# A nanobody against an archaeal DUF6782 protein

A phenylalanine on one of the target's strands lies at the heart of this site, with an aspartate two residues along and loops and a histidine-bearing helix nearby. The target is a DUF6782 domain-containing protein from Archaea, and the binder is a nanobody (VHH). All structures and outcomes here are computed predictions, plausible but untested by experiment.

Target sequence: MNSKERLKLSWKITNHINKKFCKNRLIIDKILFFNSIRKSKGCGVVHGFYDSNSKMIGIKNDISLIEQIETLCHELTHAYQHQIEKNNKLVHNKVGNKIFSKFMKSTEDILKISLSR

Starting nanobody: QVQLQESGGGLVQPGGSLRLSCAASGSTFGPVIMGWYRQDPGKGRELVALIFDDFQTHYAGSVKGRFTISRDNAKNTVYLEMSSLKPEDTAVYYCNAPEPENKYDFPDFWGQGTQVTVSS

Co-folded model of the target and the binder:
């Protein structure tokens, strides 16, 4: 799957999640793929980000498609927490894990795949 | 802890040029994203430009073609070359360089800002 196809897929997932769970209130200004080897010893390799200031999502280029889809669902969870729940501190907690699981399951359904998450 | 120091602001006439710099200290592996935001009086901060450690760039439409962002990964320093400056570019310019705490969480760090004034 080339980069243009991965971007189109990423927007398909994003628009689906926005419609189904966010009443189309989620704003994502850009989705891009990056080649960073950014890490610290405690963090491992960065897979993605959601930047609340620019409302951009970045996804690491050189990971598997399944990992990229999982990463996108994680970053959409952060966007949801920031924009819908009005939480400026992005955290992985019991509520966030439930949101992520819903996004993953719904994504599996529209793509007819198993993400094993 | 990451600390950001902006420099290069000042007073310039319309059509002039300035170069802003921002060095990130206290980062072991360097920020993935570095960028410039600006704040007009009475408004929130707006994006001016972003640059990734792979040198991909993103510009606000109002500055595209006039501003150039660049970075030195060895020095963890971001630059903003501003040309064809207009009075509308007058603002406090803030450097931003999120530092990852884990594979998904990037706490923000901001500089103190540097004033750019474009006026005759």
């Amino acid at each position: 799957m080339n980069s243009k196809e991965r971007l189109k897929l990423s927007w398909k997932i994003t628009n689906h999640i926005n419609k189904k769970f966010c009443k189309n209130r989620l704003i994502i200004d850009k989705i891009l793929f990056f080649n960073s080897i950014r890490k610290s010893k405690g963090c491992g390799v960065v897979h993605g980000f959601y930047d609340s200031n620019s409302k951009m999502i970045g996804i690491k280029n050189d990971i598997s498609l399944i990992e990229q889809i999982e990463t996108l669902c994680h970053e959409l969870t952060h966007a949801y927490q920031h924009q819908i729940e009005k939480n400026n501190k992005l955290v992985h907690n019991k509520v966030g894990n439930k949101i992520f699981s819903k996004f993953m399951k719904s994504t599996e359904d529209i793509l007819k795949i198993s993400l094993s998450r | 802890q990451v600390q950001l120091q902006e420099s290069g602001g000042g007073l310039v006439q319309p059509g002039g040029s300035l170069r802003l710099s921002c060095a990130a200290s206290g980062s072991t592996f360097g920020p993935v994203i570095m960028g410039w935001y600006r704040q007009d009086p009475g408004k929130g901060r707006e994006l001016v430009a972003l640059i990734f450690d792979d040198f991909q760039t993103h510009y606000a439409g109002s500055v595209k073609g006039r501003f150039t962002i660049s970075r030195d990964n060895a020095k963890n320093t971001v630059y903003l070359e501003m040309s064809s400056l207009k009075p509308e570019d007058t603002a406090v310019y803030y450097c931003n360089a999120p530092e990852p705490e884990n594979k998904y969480d990037f706490p923000d760090f901001w500089g103190q800002g540097t004033q750019v004034t474009v006026s005759s």

Numbering is sequential along each chain and follows no antibody scheme. Target residues are always labelled as such, and all others belong to the binder. Each candidate is made from, and compared with, the best design so far, called the template.

At the start, I33, F52 and F106, one from each CDR, surround target F49. CDR2 runs along target residues 32 to 36, CDR3 reaches the helix, and framework Y37 hydrogen-bonds to target D51.

## CDR3 and CDR1

E99F+N102P+Y104S alters CDR3, where E99 has no steady partner, N102 grazes target C43, and Y104 rests on target T71 and H74. The candidate is expected to be a weaker binder. It has no reliable pose. Loss of the tyrosine ring or a proline constraint on the loop could be responsible.

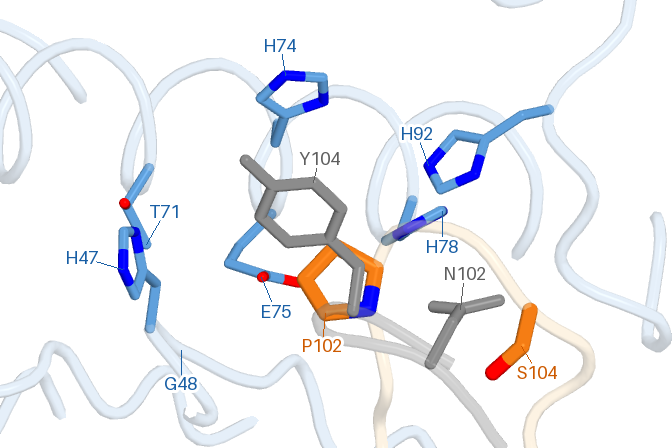
Y104S and N102P on the template's pose, with old side chains gray, new ones orange, and target residues including H47, T71 and H74 blue. Here and below, any dashes link polar atoms that lie close in one sampled model; the text goes by what most predictions agree on, which may be fewer bonds.

In P31I+P98R+K103R, P31 of CDR1 brushes target R38, while in CDR3 P98 makes no lasting contact and K103 lies against target H47. A stronger binder is expected, and this becomes the template. The I31 backbone hydrogen-bonds to target R38, R98 forms a salt bridge with target D51, and R103 pairs backbone to backbone with target H47 and G48. E99 also gains a salt bridge to target K41. Charge pairing and release of the proline constraints may both help, though this candidate cannot separate them.

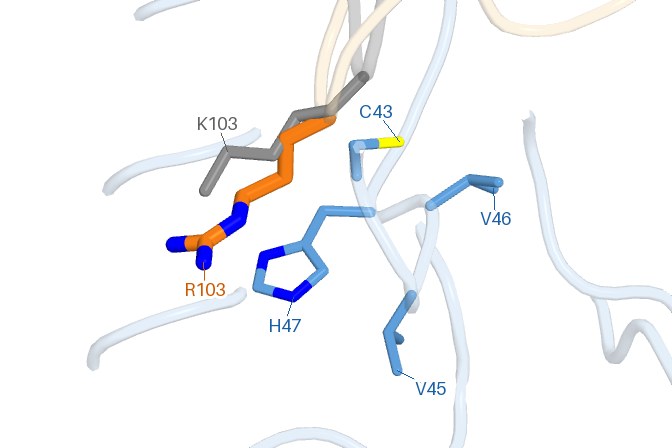
K103R beside target C43, V45, V46 and H47.

V32T+N102R+F106T replaces two light contacts, V32 with target S36 and N102 with target C43 and H92, along with the ring covering target V46 and F49. Binding is predicted to weaken, and the nanobody cannot be placed with confidence. Threonine may be too small and polar for that hydrophobic patch.

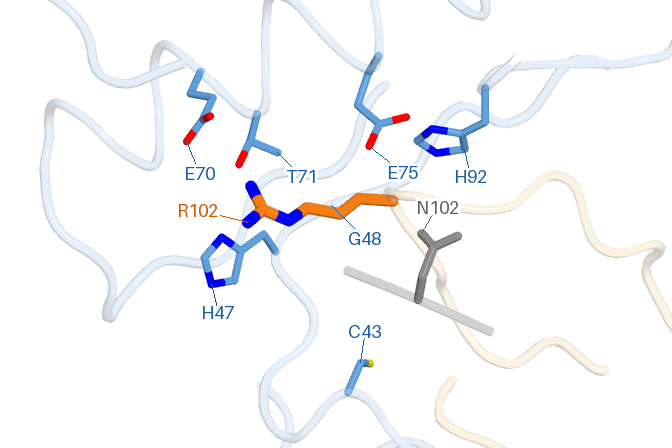
N102R on the template's pose, near target C43, H47, E75 and H92.

## CDR2 and CDR3, on either side of target F49

D53Y+D105S+F106L involves both sides. D53 in CDR2 hydrogen-bonds to target S36 and the backbone of target R38, D105 bonds to target H78, and F106 covers target V46 and F49. The result is expected to be a weaker binder, with no dependable pose. One possible cause is that bulky tyrosine fits poorly where aspartate bonds to the loop.

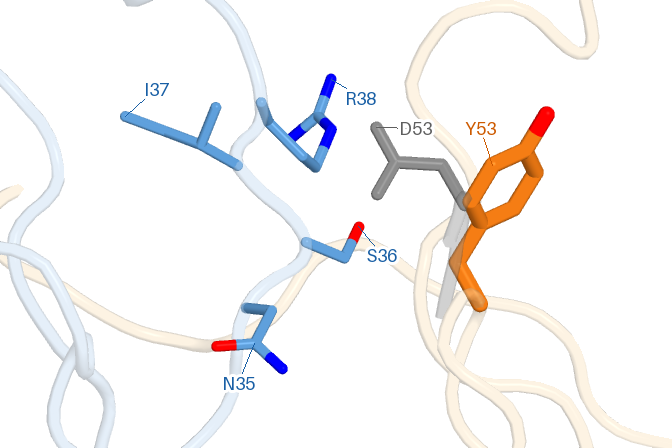
D53Y against target N35, S36, I37 and R38.

F52I exchanges the CDR2 ring lying on target F34 and F49 for a branched side chain. Predicted binding is about the same, and the template stays. I52 only skims target L32, F34 and F49, and the pose shifts. New hydrogen bonds from D54 to the target N35 backbone and from the T57 backbone to target K30 may offset losses such as the bond between Y37 and target D51.

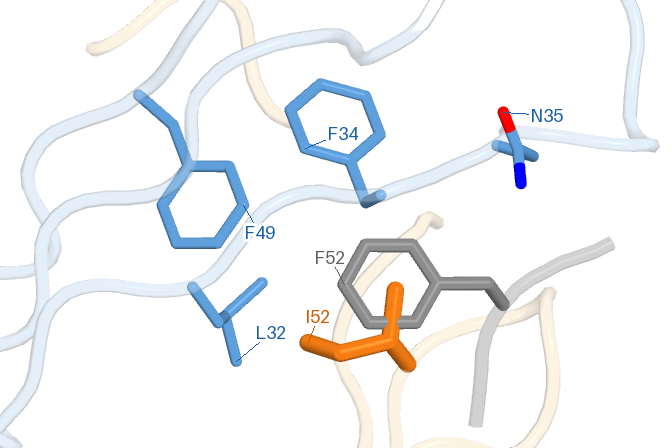
F52I among target L32, F34, N35 and F49.

F52A+Y104F+D105M removes that same ring, the hydroxyl of Y104, which sits against target H47, T71 and H74, and the carboxylate bonded to target H78. This candidate is expected to be a far weaker binder. No trustworthy pose emerges. Alanine probably leaves a gap over the target's phenylalanines, although either CDR3 substitution could contribute.

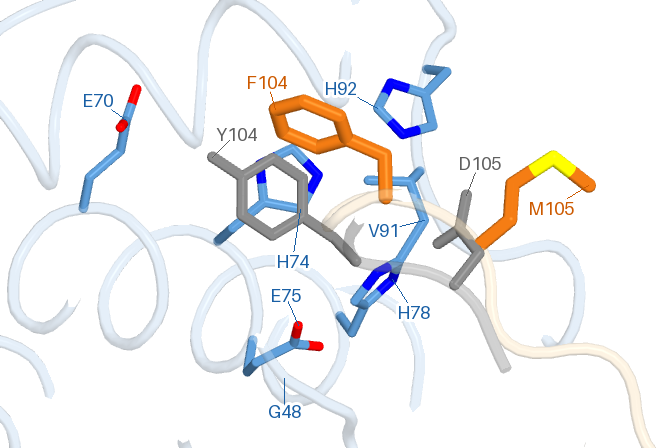
Y104F and D105M on the template's pose, near target H74, E75, H78 and H92.

D53L changes only the aspartate bonded to target S36 and R38. A weaker binder is expected. L53 merely brushes target I37, and R103 loses its backbone bond to target G48. Leucine resembles aspartate in shape but its side chain cannot hydrogen-bond, which suggests that this loop needs a polar partner.

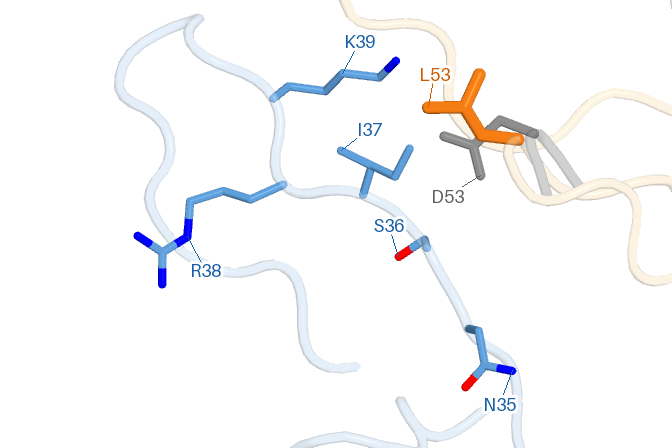
D53L beside the target loop from N35 to K39.

D53N+D54G+Y104R alters that aspartate again, its neighbour resting on target N35, and the tyrosine on the target helix. The prediction is a weaker binder whose placement is uncertain. Glycine may loosen CDR2, and arginine may be a poor stand-in for the ring, so the mild change to asparagine cannot be judged separately.

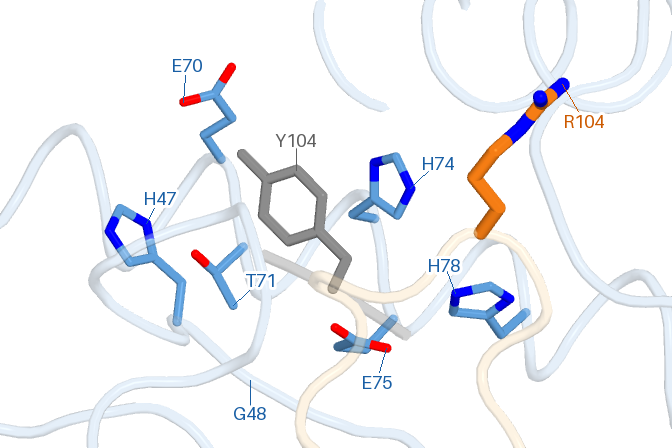
Y104R on the template's pose, near target H47, E70, T71 and H74.

I31M+D53S+Y104V spans all three CDRs. The I31 backbone bonds to target R38, D53 holds the same loop, and Y104 meets target H47, T71 and H74. A far weaker binder is expected, and no pose is convincing. Serine and valine may both be too short to reach the old partners.

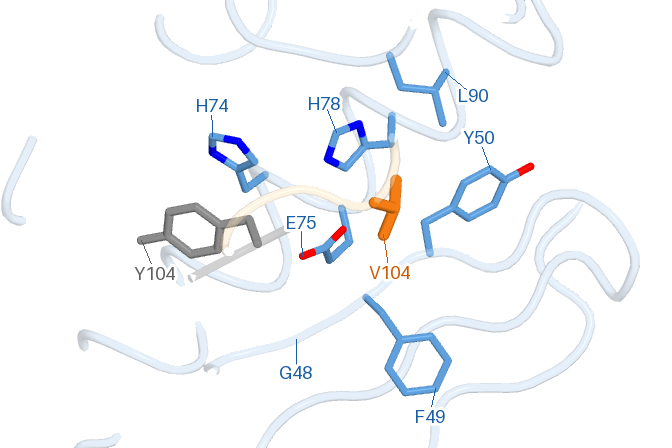
Y104V on the template's pose, near target F49, H74, E75 and H78.

V32H+F52V+N102Y enlarges two residues that lightly touch target S36, C43 and H92, and shrinks the one on target F34 and F49. The candidate is predicted to bind more weakly. Without a settled pose, thinner packing at 52 and crowding by the new rings are only possibilities.

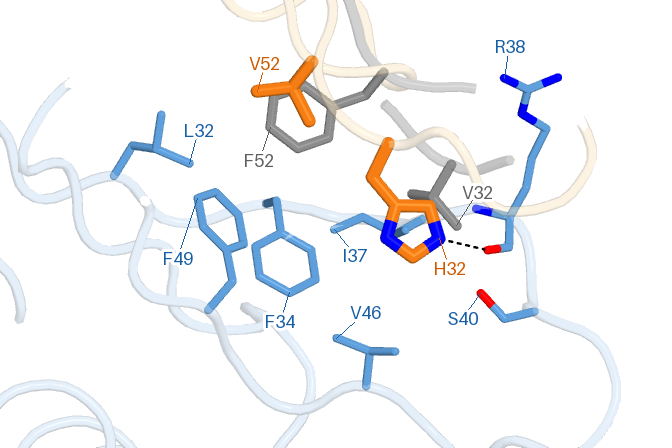
F52V and V32H with target L32, F34, I37 and F49.

## The charged residues of CDR3

R98G removes the side chain that lies against target D51 and forms a salt bridge with it. This is expected to be a weaker binder, and its pose is unresolved. The single substitution supports a role for arginine, probably through charge pairing, although glycine may also make the base of CDR3 too flexible.

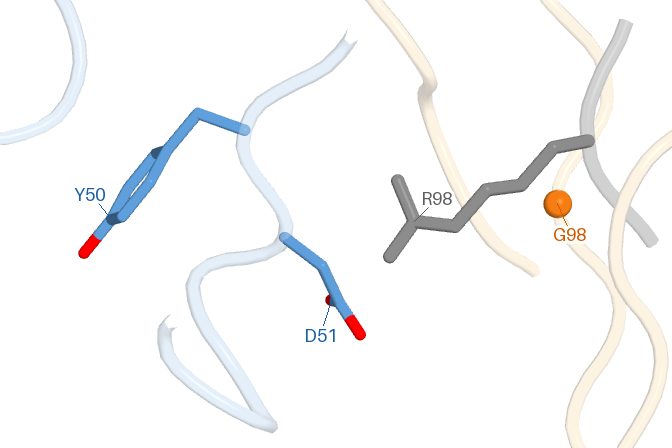
R98G beside target Y50 and D51.

E99V takes away the neighbouring salt bridge, to target K41. Expected binding is essentially unchanged, so the template is kept. V99 finds no steady partner, while F106 gains contact with target F34. The bridge seems dispensable, perhaps because an ion pair on a loop competes with water.

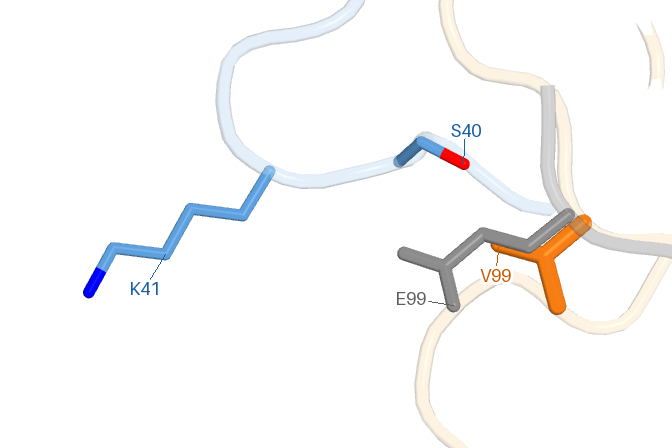
E99V beside target S40 and K41.

F55G+E99K+R103K trims a CDR2 residue with no stable contact, reverses the charge facing target K41, and restores lysine where the backbone pairs with target H47 and G48. The candidate is expected to bind about as well, and is not carried forward. G55 and K99 have no steady partners. K103 lies near the like charge of target R117 but keeps the backbone bonds, which apparently do not require arginine.

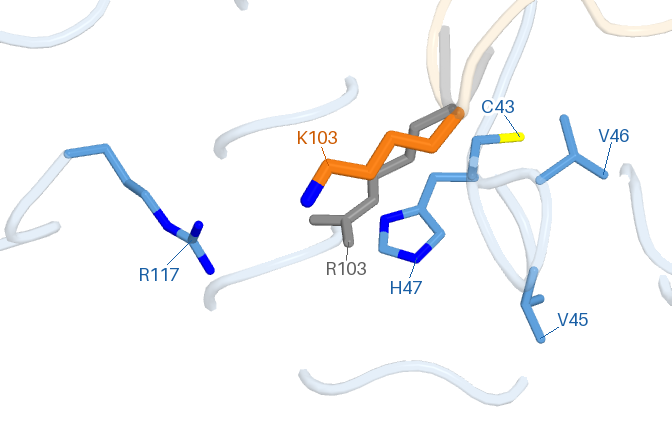
R103K with target V46, H47 and R117.

## CDR2 at the target N35 loop

D54T puts a neutral, branched residue in place of the aspartate resting on target N35. It is expected to make a stronger binder and becomes the template. T54 hydrogen-bonds to the target N35 backbone and fits against target N35, S36 and I37. Its hydroxyl and methyl groups likely supply bonding and packing together, outweighing the loss of the D53 bond to target S36 and the E99 bridge to target K41.

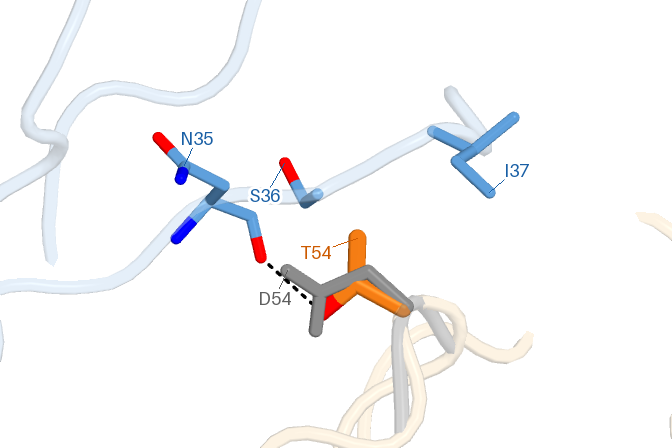
D54T against target N35, S36 and I37.

## The CDR1 edge and the CDR3 tip

In G30S+D105S+F106L, G30 grazes target R38 and K39, D105 bonds to target H78 and H92 but sits near the negative target E75, and F106 covers target V46 and F49. A stronger binder is predicted, and all three substitutions join the template. S30 has no steady contact, S105 lightly touches target G48 and H78, and L106 keeps the hydrophobic partners. Relief of charge repulsion is a plausible reason, though no substitution is isolated. The same CDR3 pair appeared earlier with D53Y, which points to that tyrosine as the likely liability there.

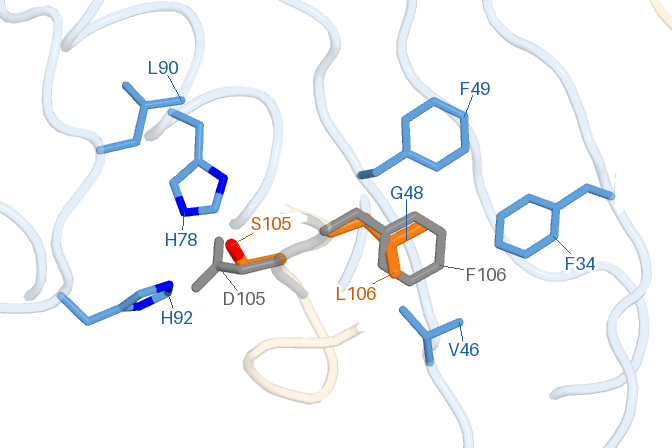
F106L and D105S with target V46, G48, F49, H78 and H92.

F29L+N102I+Y104R changes F29, now without a steady partner, N102, which skims target V46 and H92, and the tyrosine on target H47, T71 and H74. This candidate is expected to be a far weaker binder. The L29 and R104 backbones bond to target R38 and H92 respectively, and I102 lies on target V45 and H47. However, the helix packing at 104 is gone, as is the pairing of R103 with target H47 and G48. Those losses probably outweigh the new contacts.

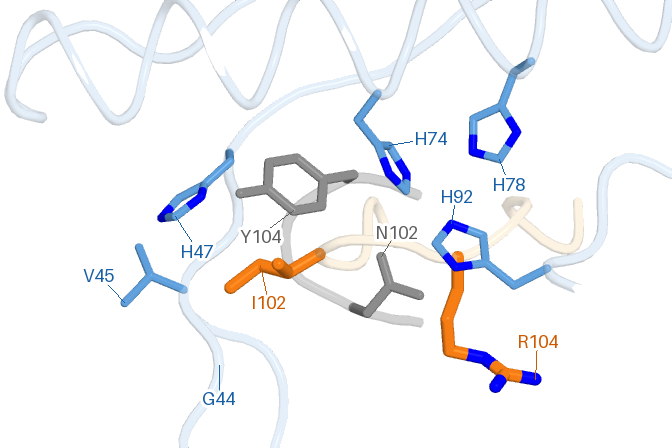
Y104R and N102I near target V45, H47, H74 and H92, with the template overlaid on the candidate's pose.

## The whole interface

The best design carries G30S+P31I+D54T+P98R+K103R+D105S+F106L. It is expected to be a far stronger binder than the starting nanobody, and its interface is modelled with confidence.

Final nanobody: QVQLQESGGGLVQPGGSLRLSCAASGSTFSIVIMGWYRQDPGKGRELVALIFDTFQTHYAGSVKGRFTISRDNAKNTVYLEMSSLKPEDTAVYYCNAREPENRYSLPDFWGQGTQVTVSS

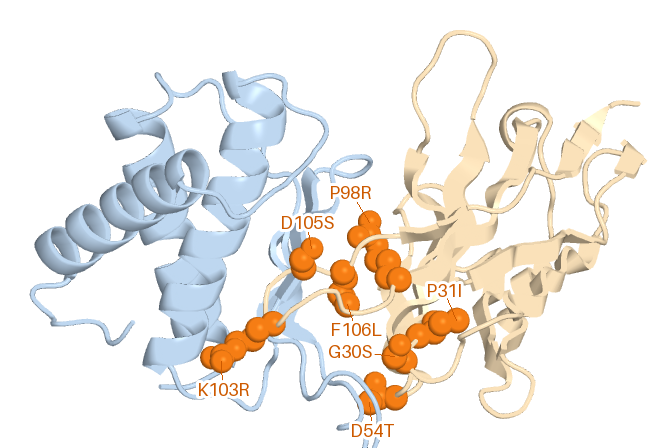
The final complex, with the target pale blue, the binder pale orange, and side chains that differ from the start as orange spheres.

The predictions favor hydrophobic cover for target F49 from positions 33, 52 and 106, with phenylalanine or isoleucine at 52 and leucine or phenylalanine at 106. Beside this core, they favor polar CDR2 residues that bond to the target backbone: D53, T54 and Q56. Target D51 is best served by R98, alongside Y37. At the CDR3 tip, arginine or lysine at 103 supports backbone pairing with target H47 and G48, tyrosine at 104 covers the helix, and a small neutral residue at 105 appears suitable. Position 99 tolerates varied chemistry.

They disfavor leucine at 53 and glycine at 98. Every candidate that replaces D53 or Y104, or puts alanine or valine at 52 or threonine at 106, is also predicted to be weaker, although apart from D53L that evidence comes from combined substitutions.